A phenylalanine, with a methionine beside it, occupied one loop of the target, an AMMECR1 domain-containing protein from an Atribacteria bacterium. Near it lay β-strands bearing further aromatic residues and loops bearing charged ones. The binder was a 120-residue nanobody, with three variable loops (CDR1 to CDR3) on a common framework. All structures and binding effects described here, however plausible, were predictions and not measurements.

Target sequence, possibly one domain of a larger protein: MKAKEESAYVRLARETVENYIKHGKIITPPLGLPEEMTNQKAGAFVSIKKFGNLRGCIGTFMPTQENIAQEIIKNAISAAVDDPRFSPVTVSELGDLIIFSSLF

Starting nanobody: QVQLQESGGGLVQAGGSLRLSCAASGRTSSIDYMAWFRQTPGKEREFVAAIRLGTGSTLYADSVKGRLTISRGNAKNTVSLQMNVLKPDDTAVYYCAALEANGDRLSHYWGQGTQVTVSS

Predicted complex (target, then binder):
Amino acid sequence: MKAKEESAYVRLARETVENYIKHGKIITPPLGLPEEMTNQKAGAFVSIKKFGNLRGCIGTFMPTQENIAQEIIKNAISAAVDDPRFSPVTVSELGDLIIFSSLF
Amino acid sequence: QVQLQESGGGLVQAGGSLRLSCAASGRTSSIDYMAWFRQTPGKEREFVAAIRLGTGSTLYADSVKGRLTISRGNAKNTVSLQMNVLKPDDTAVYYCAALEANGDRLSHYWGQGTQVTVSS
């Protein structure tokens, strides 16, 4: 059994959800992200699962933000609190979430 | 794996209508969205419309609102794009896409495309 490394996309999505749910804070892209994430545009999806079940999944099919990092930040928040199939994620749920993100 | 097959493309006069269809086959149970993109030579693929299969919720590019309508088809995992009041600028290869959210993965699938040509 080997732990998987989180990609920079997944780490950003998780950090975004945690800060937003815990503190109501929309983070800005942290320093040290791969250059592509701040210099390129793309659509992006964020998927949230809880105990093996879908908990939220929102994204964009084309770029809507200045760069990939901003796209992921926006869509991570939406996956957590604006997916109409589900209620907003709560603080008590955060430790149970599996978050994935990919470009479209 | 998921395979997508577009159909319904062709030549049409400006002002006319055309209906595209896309059917997904294979391991389709986790498909969350289906979408249409289009591409003209020398340009990047442009998003046209998307629909979430589970809810029927739709999203459109601003350039096509009011003229193009995406809907779920009669068959499972099939979508249609009704294209009305067609303009020469709508000429493109139209691609179907599907997003599968399964486990800890998001996967994208693309069809081979269908040509739409709008003559003036």
């Amino acid at each position: 059994m080997k732990a998987k490394e989180e990609s920079a996309y997944v780490r950003l999505a998780r950090e975004t959800v945690e800060n937003y749910i815990k503190h109501g804070k929309i983070i800005t892209p942290p320093l040290g992200l791969p250059e592509e994430m701040t210099n390129q545009k793309a659509g992006a999806f964020v998927s949230i699962k809880k105990f093996g079940n879908l908990r939220g999944c929102i994204g964009t099919f084309m770029p809507t933000q200045e760069n990939i990092a901003q796209e992921i930040i926006k869509n991570a928040i939406s996956a957590a609190v604006d997916d109409p199939r589900f209620s907003p994620v709560t603080v008590s749920e955060l430790g149970d979430l599996i978050i994935f993100s990919s470009l479209f | 794996q998921v395979q997508l097959q577009e159909s319904g493309g062709g030549l049409v006069q400006a002002g006319g209508s055309l209906r595209l269809s896309c059917a997904a086959s294979g391991r389709t149970s986790s498909i969350d969205y289906m979408a249409w993109f289009r591409q003209t030579p020398g340009k990047e693929r442009e998003f046209v419309a998307a629909i979430r299969l589970g809810t029927g919720s739709t999203l459109y590019a601003d350039s096509v609102k009011g003229r193009l309508t995406i809907s779920r088809g009669n068959a499972k995992n099939t979508v249609s794009l009704q294209m009305n009041v067609l303009k020469p600028d709508d000429t493109a290869v139209y691609y179907c896409a599907a997003l599968e959210a399964n486990g800890d993965r998001l996967s994208h699938y693309w069809g081979q495309g269908t040509q739409v040509t709008v003559s003036s």

Residues were numbered sequentially along each chain, not by an antibody scheme. Every substitution was made in the binder, and each mutant was compared with its parent, the best design up to that point.

## Mutant 1: D32E

D32E lengthened an acidic side chain in CDR1. The starting binder could not be placed reliably on the target, so D32 had no assignable partners. When placed in the parent, D32E shifted predicted binding unfavorably. The mutant's position was equally uncertain, leaving no contacts to explain the loss.

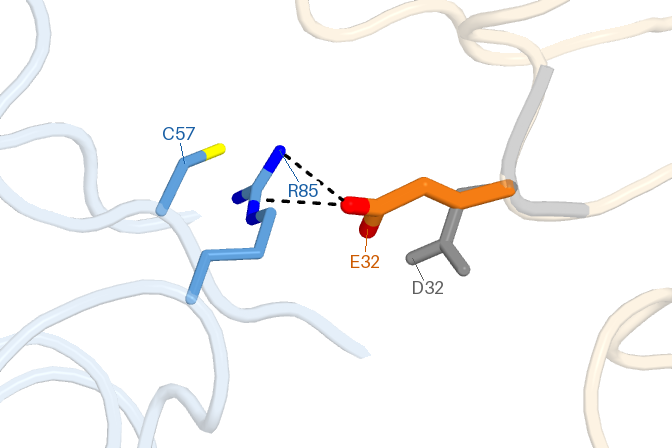
D32E near target C57 and R85, with the earlier binder superposed on the new pose, the old side chain in gray, the new in orange and target residues in blue. In every panel, a dashed line is a polar contact in that particular model; the text follows the consensus of the predictions, so the two can differ.

## Mutant 2: D32W and A97Y

Aromatic rings replaced D32 in CDR1 and A97 in CDR3, neither of which had defined contacts. The binder bearing D32W and A97Y was predicted to underperform the parent. The added bulk produced no settled complex, and neither substitution could be singled out.

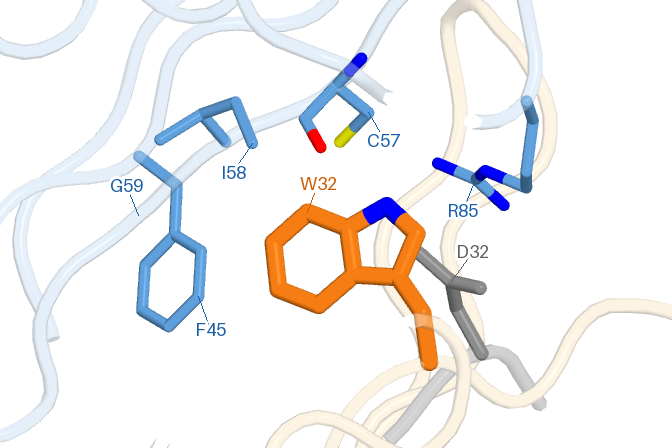
D32W near target F45, C57, I58, G59 and R85.

## Mutant 3: R105G and H108N

R105G removed a long, positive side chain from CDR3, and H108N exchanged an imidazole for an amide. Neither old residue had a known partner. The double mutation boosted predicted affinity, and the mutant became the parent.

A defined complex now emerged. Binder N108 hydrogen-bonded to target S102 and the backbone of L103 while resting against target F104, and binder G105 grazed target F100. An amide can both donate and accept hydrogen bonds, which suits an exposed strand, and glycine may have let CDR3 settle closer. Their separate contributions were unresolved.

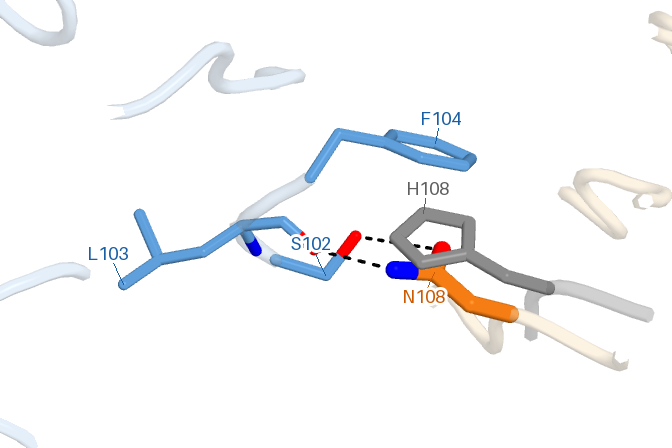
H108N beside target S102, L103 and F104.

## Mutant 4: G103M and N108Y

G103M enlarged a CDR3 glycine that brushed target K49 and F100, while N108Y replaced the amide bonded to target S102 and L103. Modeling suggested that the binder lost affinity upon these substitutions. It no longer had a dependable orientation. Crowding at either position, or loss of the amide's hydrogen bonds, could have been responsible.

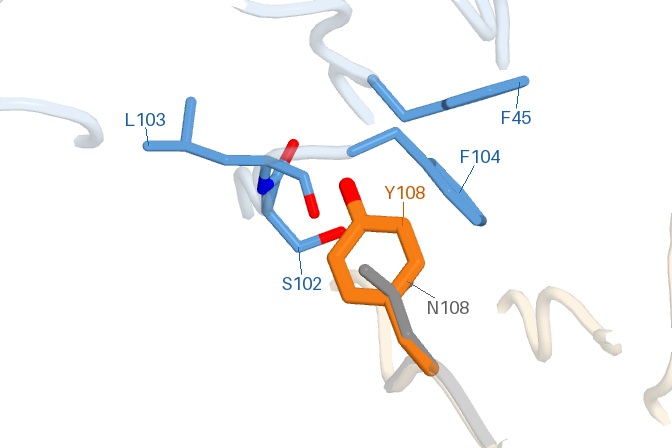
N108Y, superposed on the earlier pose, near target F45, S102, L103 and F104.

## Mutant 5: Y33Q and L99Q

Glutamine replaced both Y33 in CDR1, which lay against target F45 and F61, and L99 in CDR3, which lay against target F45 and F104. Relative to the parent, computed binding deteriorated.

The binder adopted a different pose. Its Q33 contacted target F61 and M62 and hydrogen-bonded to their backbone, while Q99 met target T60 and F61. Neither touched target F45 any longer, and the new polar bonds probably repaid too little of the lost hydrophobic contact.

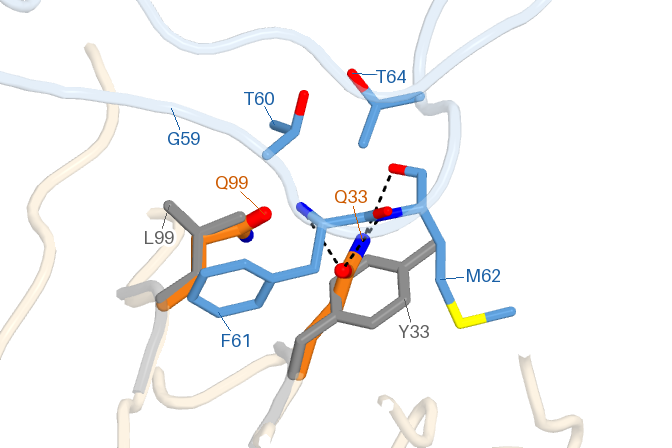
Y33Q and L99Q near target G59, T60, F61, M62 and T64, with the earlier binder superposed on the new pose.

## Mutant 6: R52H and D104I

R52H shortened a CDR2 arginine that hydrogen-bonded to the backbone of target C57, close to the like charge of target R85. D104I made a CDR3 residue at the fringe of target F100 hydrophobic. Benchmarked against the parent, the variant ranked far lower for predicted binding. No trustworthy complex remained. Histidine lacks arginine's reach, and isoleucine is less suited than aspartate to tight turns, so either might have disturbed the fit.

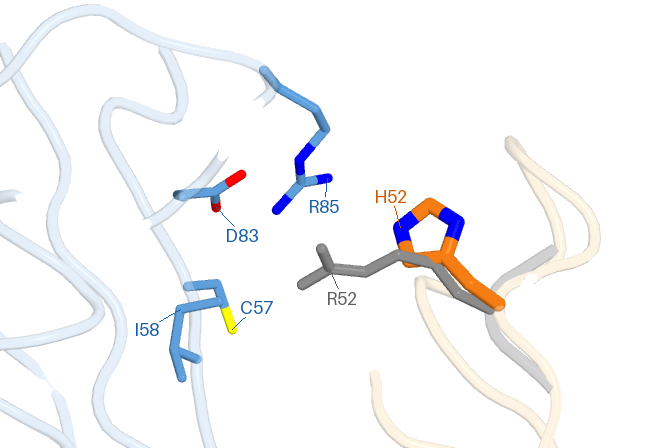
R52H, superposed on the earlier pose, near target C57, I58, D83 and R85.

## Mutant 7: N102S and N108H

N102S shortened a CDR3 residue in light contact with target K49 and F100. N108H restored the original histidine in place of the amide bonded to target S102 and L103. Placed in the parent, the pair shifted predicted binding unfavorably.

Binder S102 made a backbone hydrogen bond to target K49. H108 kept the contact with target F104 but neither hydrogen bond, and binder L106 lost touch with target S102. The amide seemed to fit this strand better, although N102S may have shared in the loss.

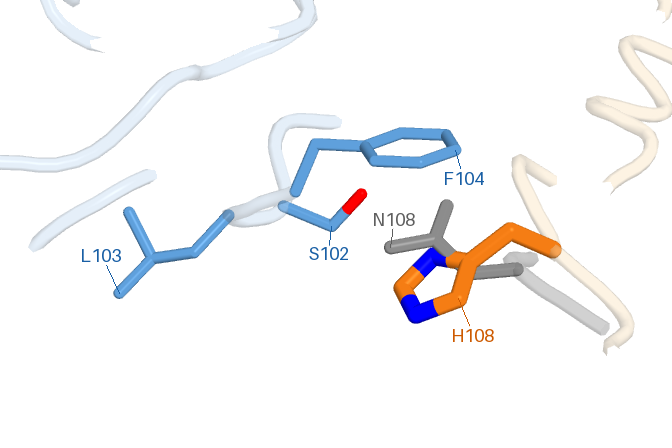
N108H beside target S102, L103 and F104.

## Mutant 8: Y33H and R52H

Histidine replaced Y33, which contacted target F45 and F61, and R52, which bonded to the backbone of target C57. The binder bearing both was expected to underperform the parent.

H33 still met both phenylalanines, and H52 traded the C57 bond for a hydrogen bond to target R85. Removing the like-charge pairing was therefore not enough to bring a gain here. The smaller, more polar ring at position 33 may also have covered the aromatic patch less well.

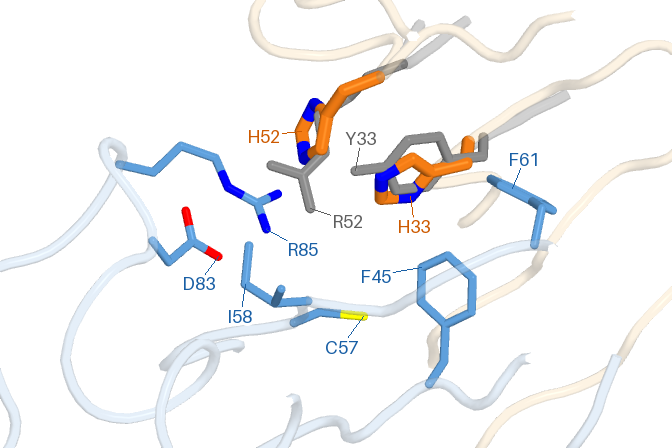
Y33H and R52H among target F45, C57, I58, F61, D83 and R85.

## Mutant 9: L106I

L106I moved a branch point in the CDR3 side chain that lay across target F45, S47, F100, S101 and S102. The mutation compromised predicted affinity.

I106 kept all these neighbors and added target V46, but binder N108 lost its hydrogen bond to target S102. Branching next to the backbone may have nudged the loop out of its best fit. This single substitution showed that touching more residues need not mean better complementarity.

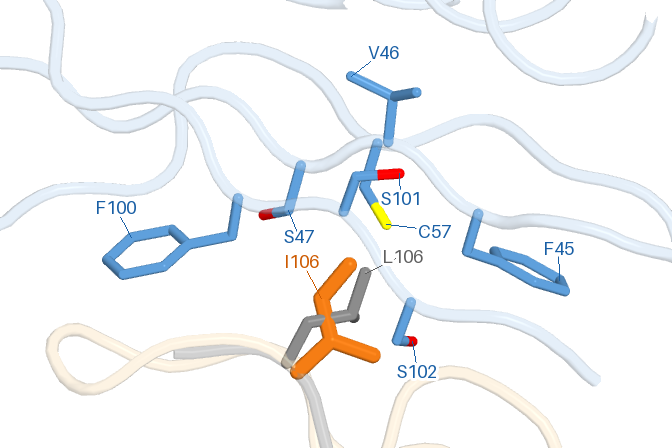
L106I among target F45, V46, S47, C57, F100, S101 and S102.

## Mutant 10: Y33F and G105L

Y33F removed the hydroxyl from the ring contacting target F45 and F61, and G105L added a side chain where the binder skimmed target F100. Modeling suggested that the binder lost a great deal of affinity. Its placement became uncertain. Since phenylalanine preserved the ring, crowding or stiffening at position 105 seemed the likelier cause, though a role for the hydroxyl could not be excluded.

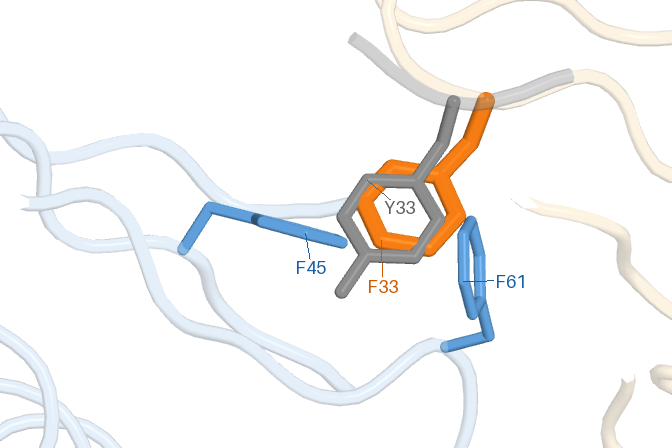
Y33F near target F45 and F61.

## Mutant 11: A50L

A50L enlarged a CDR2 residue whose methyl group touched target F61. Relative to the parent, computed binding deteriorated sharply, and the complex could no longer be modeled with confidence. Although leucine is generally a good partner for phenylalanine, its forked side chain may not have fitted the space beside this ring.

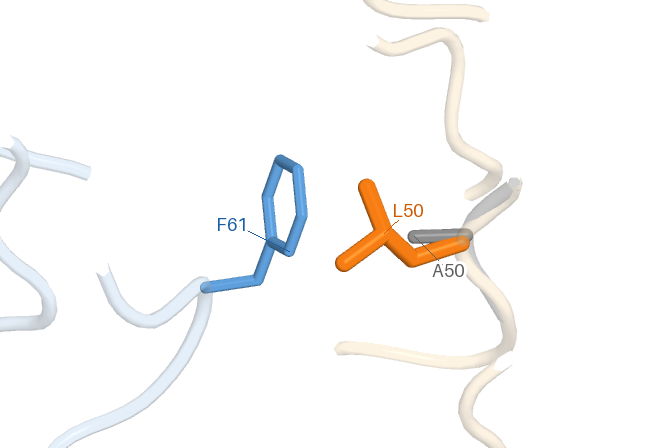
A50L, superposed on the earlier pose, near target F61.

## Mutant 12: A101V and G103D

Both substitutions lay in CDR3, where A101 lightly touched target S47 and G103 brushed target K49 and F100. Benchmarked against the parent, the variant ranked higher for predicted binding and took its place.

Binder D103 formed a salt bridge with target K49, while V101 made glancing contact with target S47, K49, L54 and C57. Elsewhere, binder A97 came against target F104, and N108 gave up its bond to target S102, which was evidently dispensable in this setting. Unlike the methionine tried at position 103, aspartate complemented the lysine's charge, a plausible source of the gain alongside valine's extra surface.

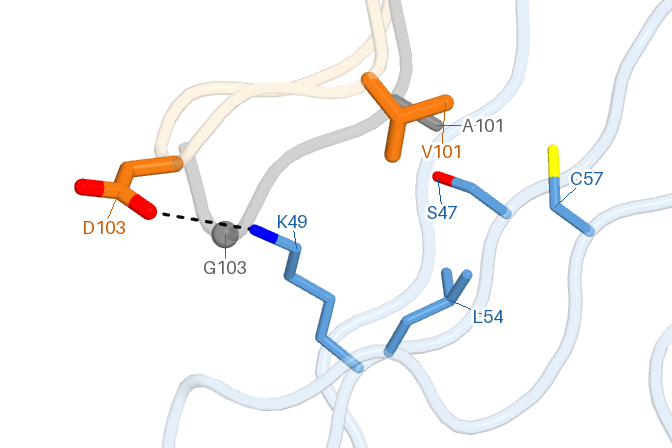
A101V and G103D beside target S47, K49, L54 and C57.

## Mutant 13: S30G and G54S

S30G removed a side chain from CDR1, and G54S added one to CDR2. Neither old residue had a persistent target contact. Placed in the parent, the pair shifted predicted binding favorably, and both were carried forward.

Binder S54 settled against target R85, while G30 remained without a steady partner. Binder V101 sat more firmly on target S47, and L106 lost a contact with target V46. A small polar side chain plausibly suited the arginine, but an indirect effect of G30 on loop shape was also possible.

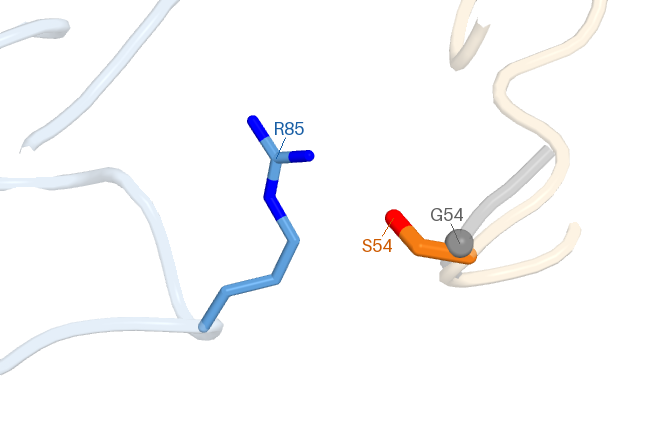
G54S beside target R85, with the earlier binder superposed on the new pose.

## Mutant 14: M34Y and N108E

M34Y enlarged a CDR1 residue at the margin of target F61. N108E put a charge in place of the amide that bonded to the backbone of target L103 and touched target F104. The binder bearing both was predicted to underperform the parent by a wide margin.

Y34 gained no closer contact, and E108 kept F104 but lost the hydrogen bond. Binder T55 reached target P84, yet A97 left target F104, and L106 left target S47 and F100. CDR3 appeared to have loosened, perhaps because a carboxylate cannot donate a hydrogen bond, or because tyrosine strained a position that usually faces the nanobody's core.

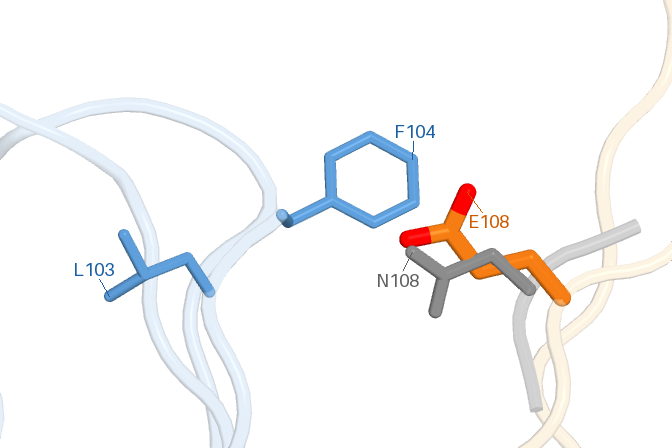
N108E beside target L103 and F104.

## Mutant 15: Y33N and N108S

Smaller polar residues replaced Y33, against target F45 and F61, and N108, against target L103 and F104. The double mutation compromised predicted affinity.

N33 still touched both phenylalanines, and S108 touched target F104 without bonding to L103. Binder V101 gained contact with target L54, but R52 lost its bond to target C57, and A97 drew away from target F104. The shorter side chains probably filled their sites less completely.

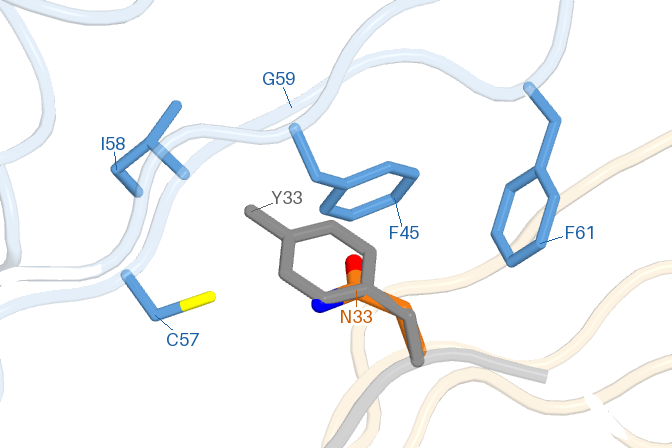
Y33N near target F45, C57, I58, G59 and F61.

## Mutant 16: A50K

A50K put a long, charged side chain in place of the methyl group touching target F61. Modeling suggested that the binder gained affinity, and this mutant became the parent.

K50 maintained the F61 contact, while binder R52 lost its bond to the backbone of target C57. These contacts alone did not explain the gain. Given the result with leucine in an earlier parent, shape may have mattered more than size: an unbranched lysine can lay its methylenes along a ring and keep its charge exposed.

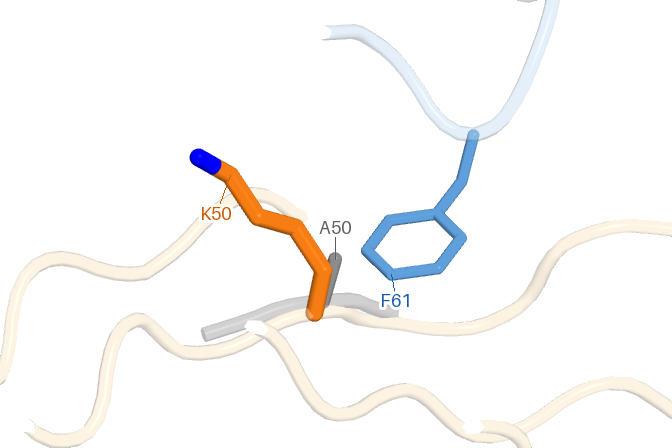
A50K beside target F61.

## Mutant 17: Y33K and N108L

Y33K replaced the ring contacting target F45 and F61 with a charged chain, and N108L made the residue beside target L103 and F104 nonpolar. Relative to the parent, computed binding deteriorated greatly. No reliable arrangement of the two proteins survived. Giving up both an aromatic partner and a hydrogen-bonding side chain probably removed too much support.

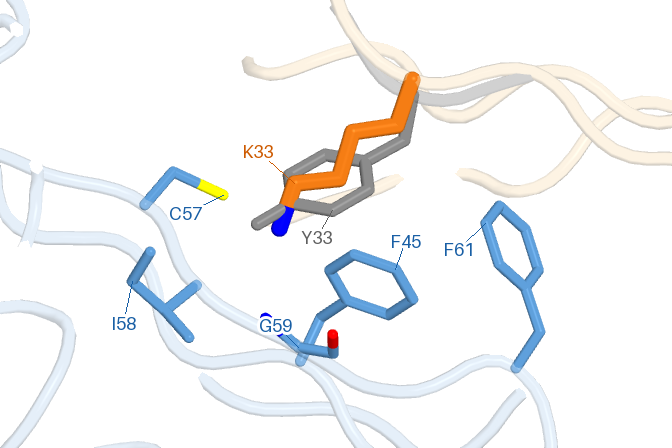
Y33K, superposed on the earlier pose, near target F45, C57, I58, G59 and F61.

## The final design and its site

Mutant 16 was the best design overall, carrying S30G, A50K, G54S, A101V, G103D, R105G and H108N. Its predicted binding far exceeded that of the starting nanobody, and its interface was modeled with confidence.

Final sequence: QVQLQESGGGLVQAGGSLRLSCAASGRTSGIDYMAWFRQTPGKEREFVAKIRLSTGSTLYADSVKGRLTISRGNAKNTVSLQMNVLKPDDTAVYYCAALEVNDDGLSNYWGQGTQVTVSS

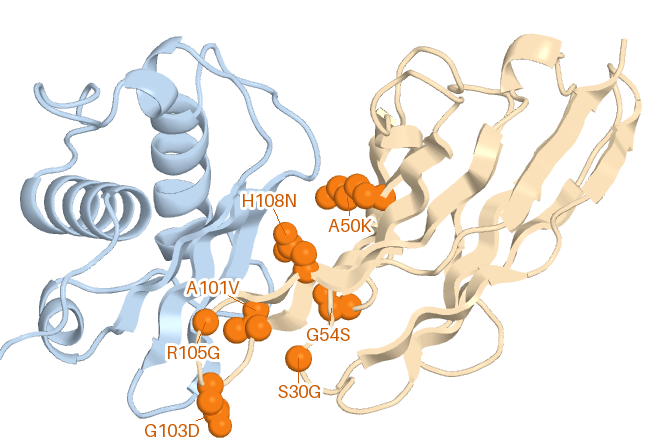
The whole final complex, with the target in pale blue, the binder in pale orange and side chains that differ from the start as orange spheres.

The predictions favored a binder that covered the target's phenylalanines with closely fitting, largely nonpolar surfaces. Target F61 was surrounded by binder Y33, A35, F37, F47 and K50. Target F45 met binder Y33, L99 and L106, and target F104 met binder F37, A97, L99, N108 and W110. Along the target's strands, the models preferred leucine at binder position 106, with valine at 101, glycine at 105 and an asparagine at 108 bonded to the backbone of target L103.

Complementary charges completed the modeled interface. Binder D103 paired with target K49, which also made a backbone hydrogen bond with binder N102. Binder D32 paired with target R85, with S54 alongside, and binder R52 paired with target D83 despite the nearby positive charge of R85.

The clearest things to avoid were leucine at binder position 50 and isoleucine at 106, each unfavorable on its own. The predictions also disfavored every mutant that replaced binder Y33, R52, L99, G105 or N108, although those substitutions always came in pairs and their individual costs remained uncertain.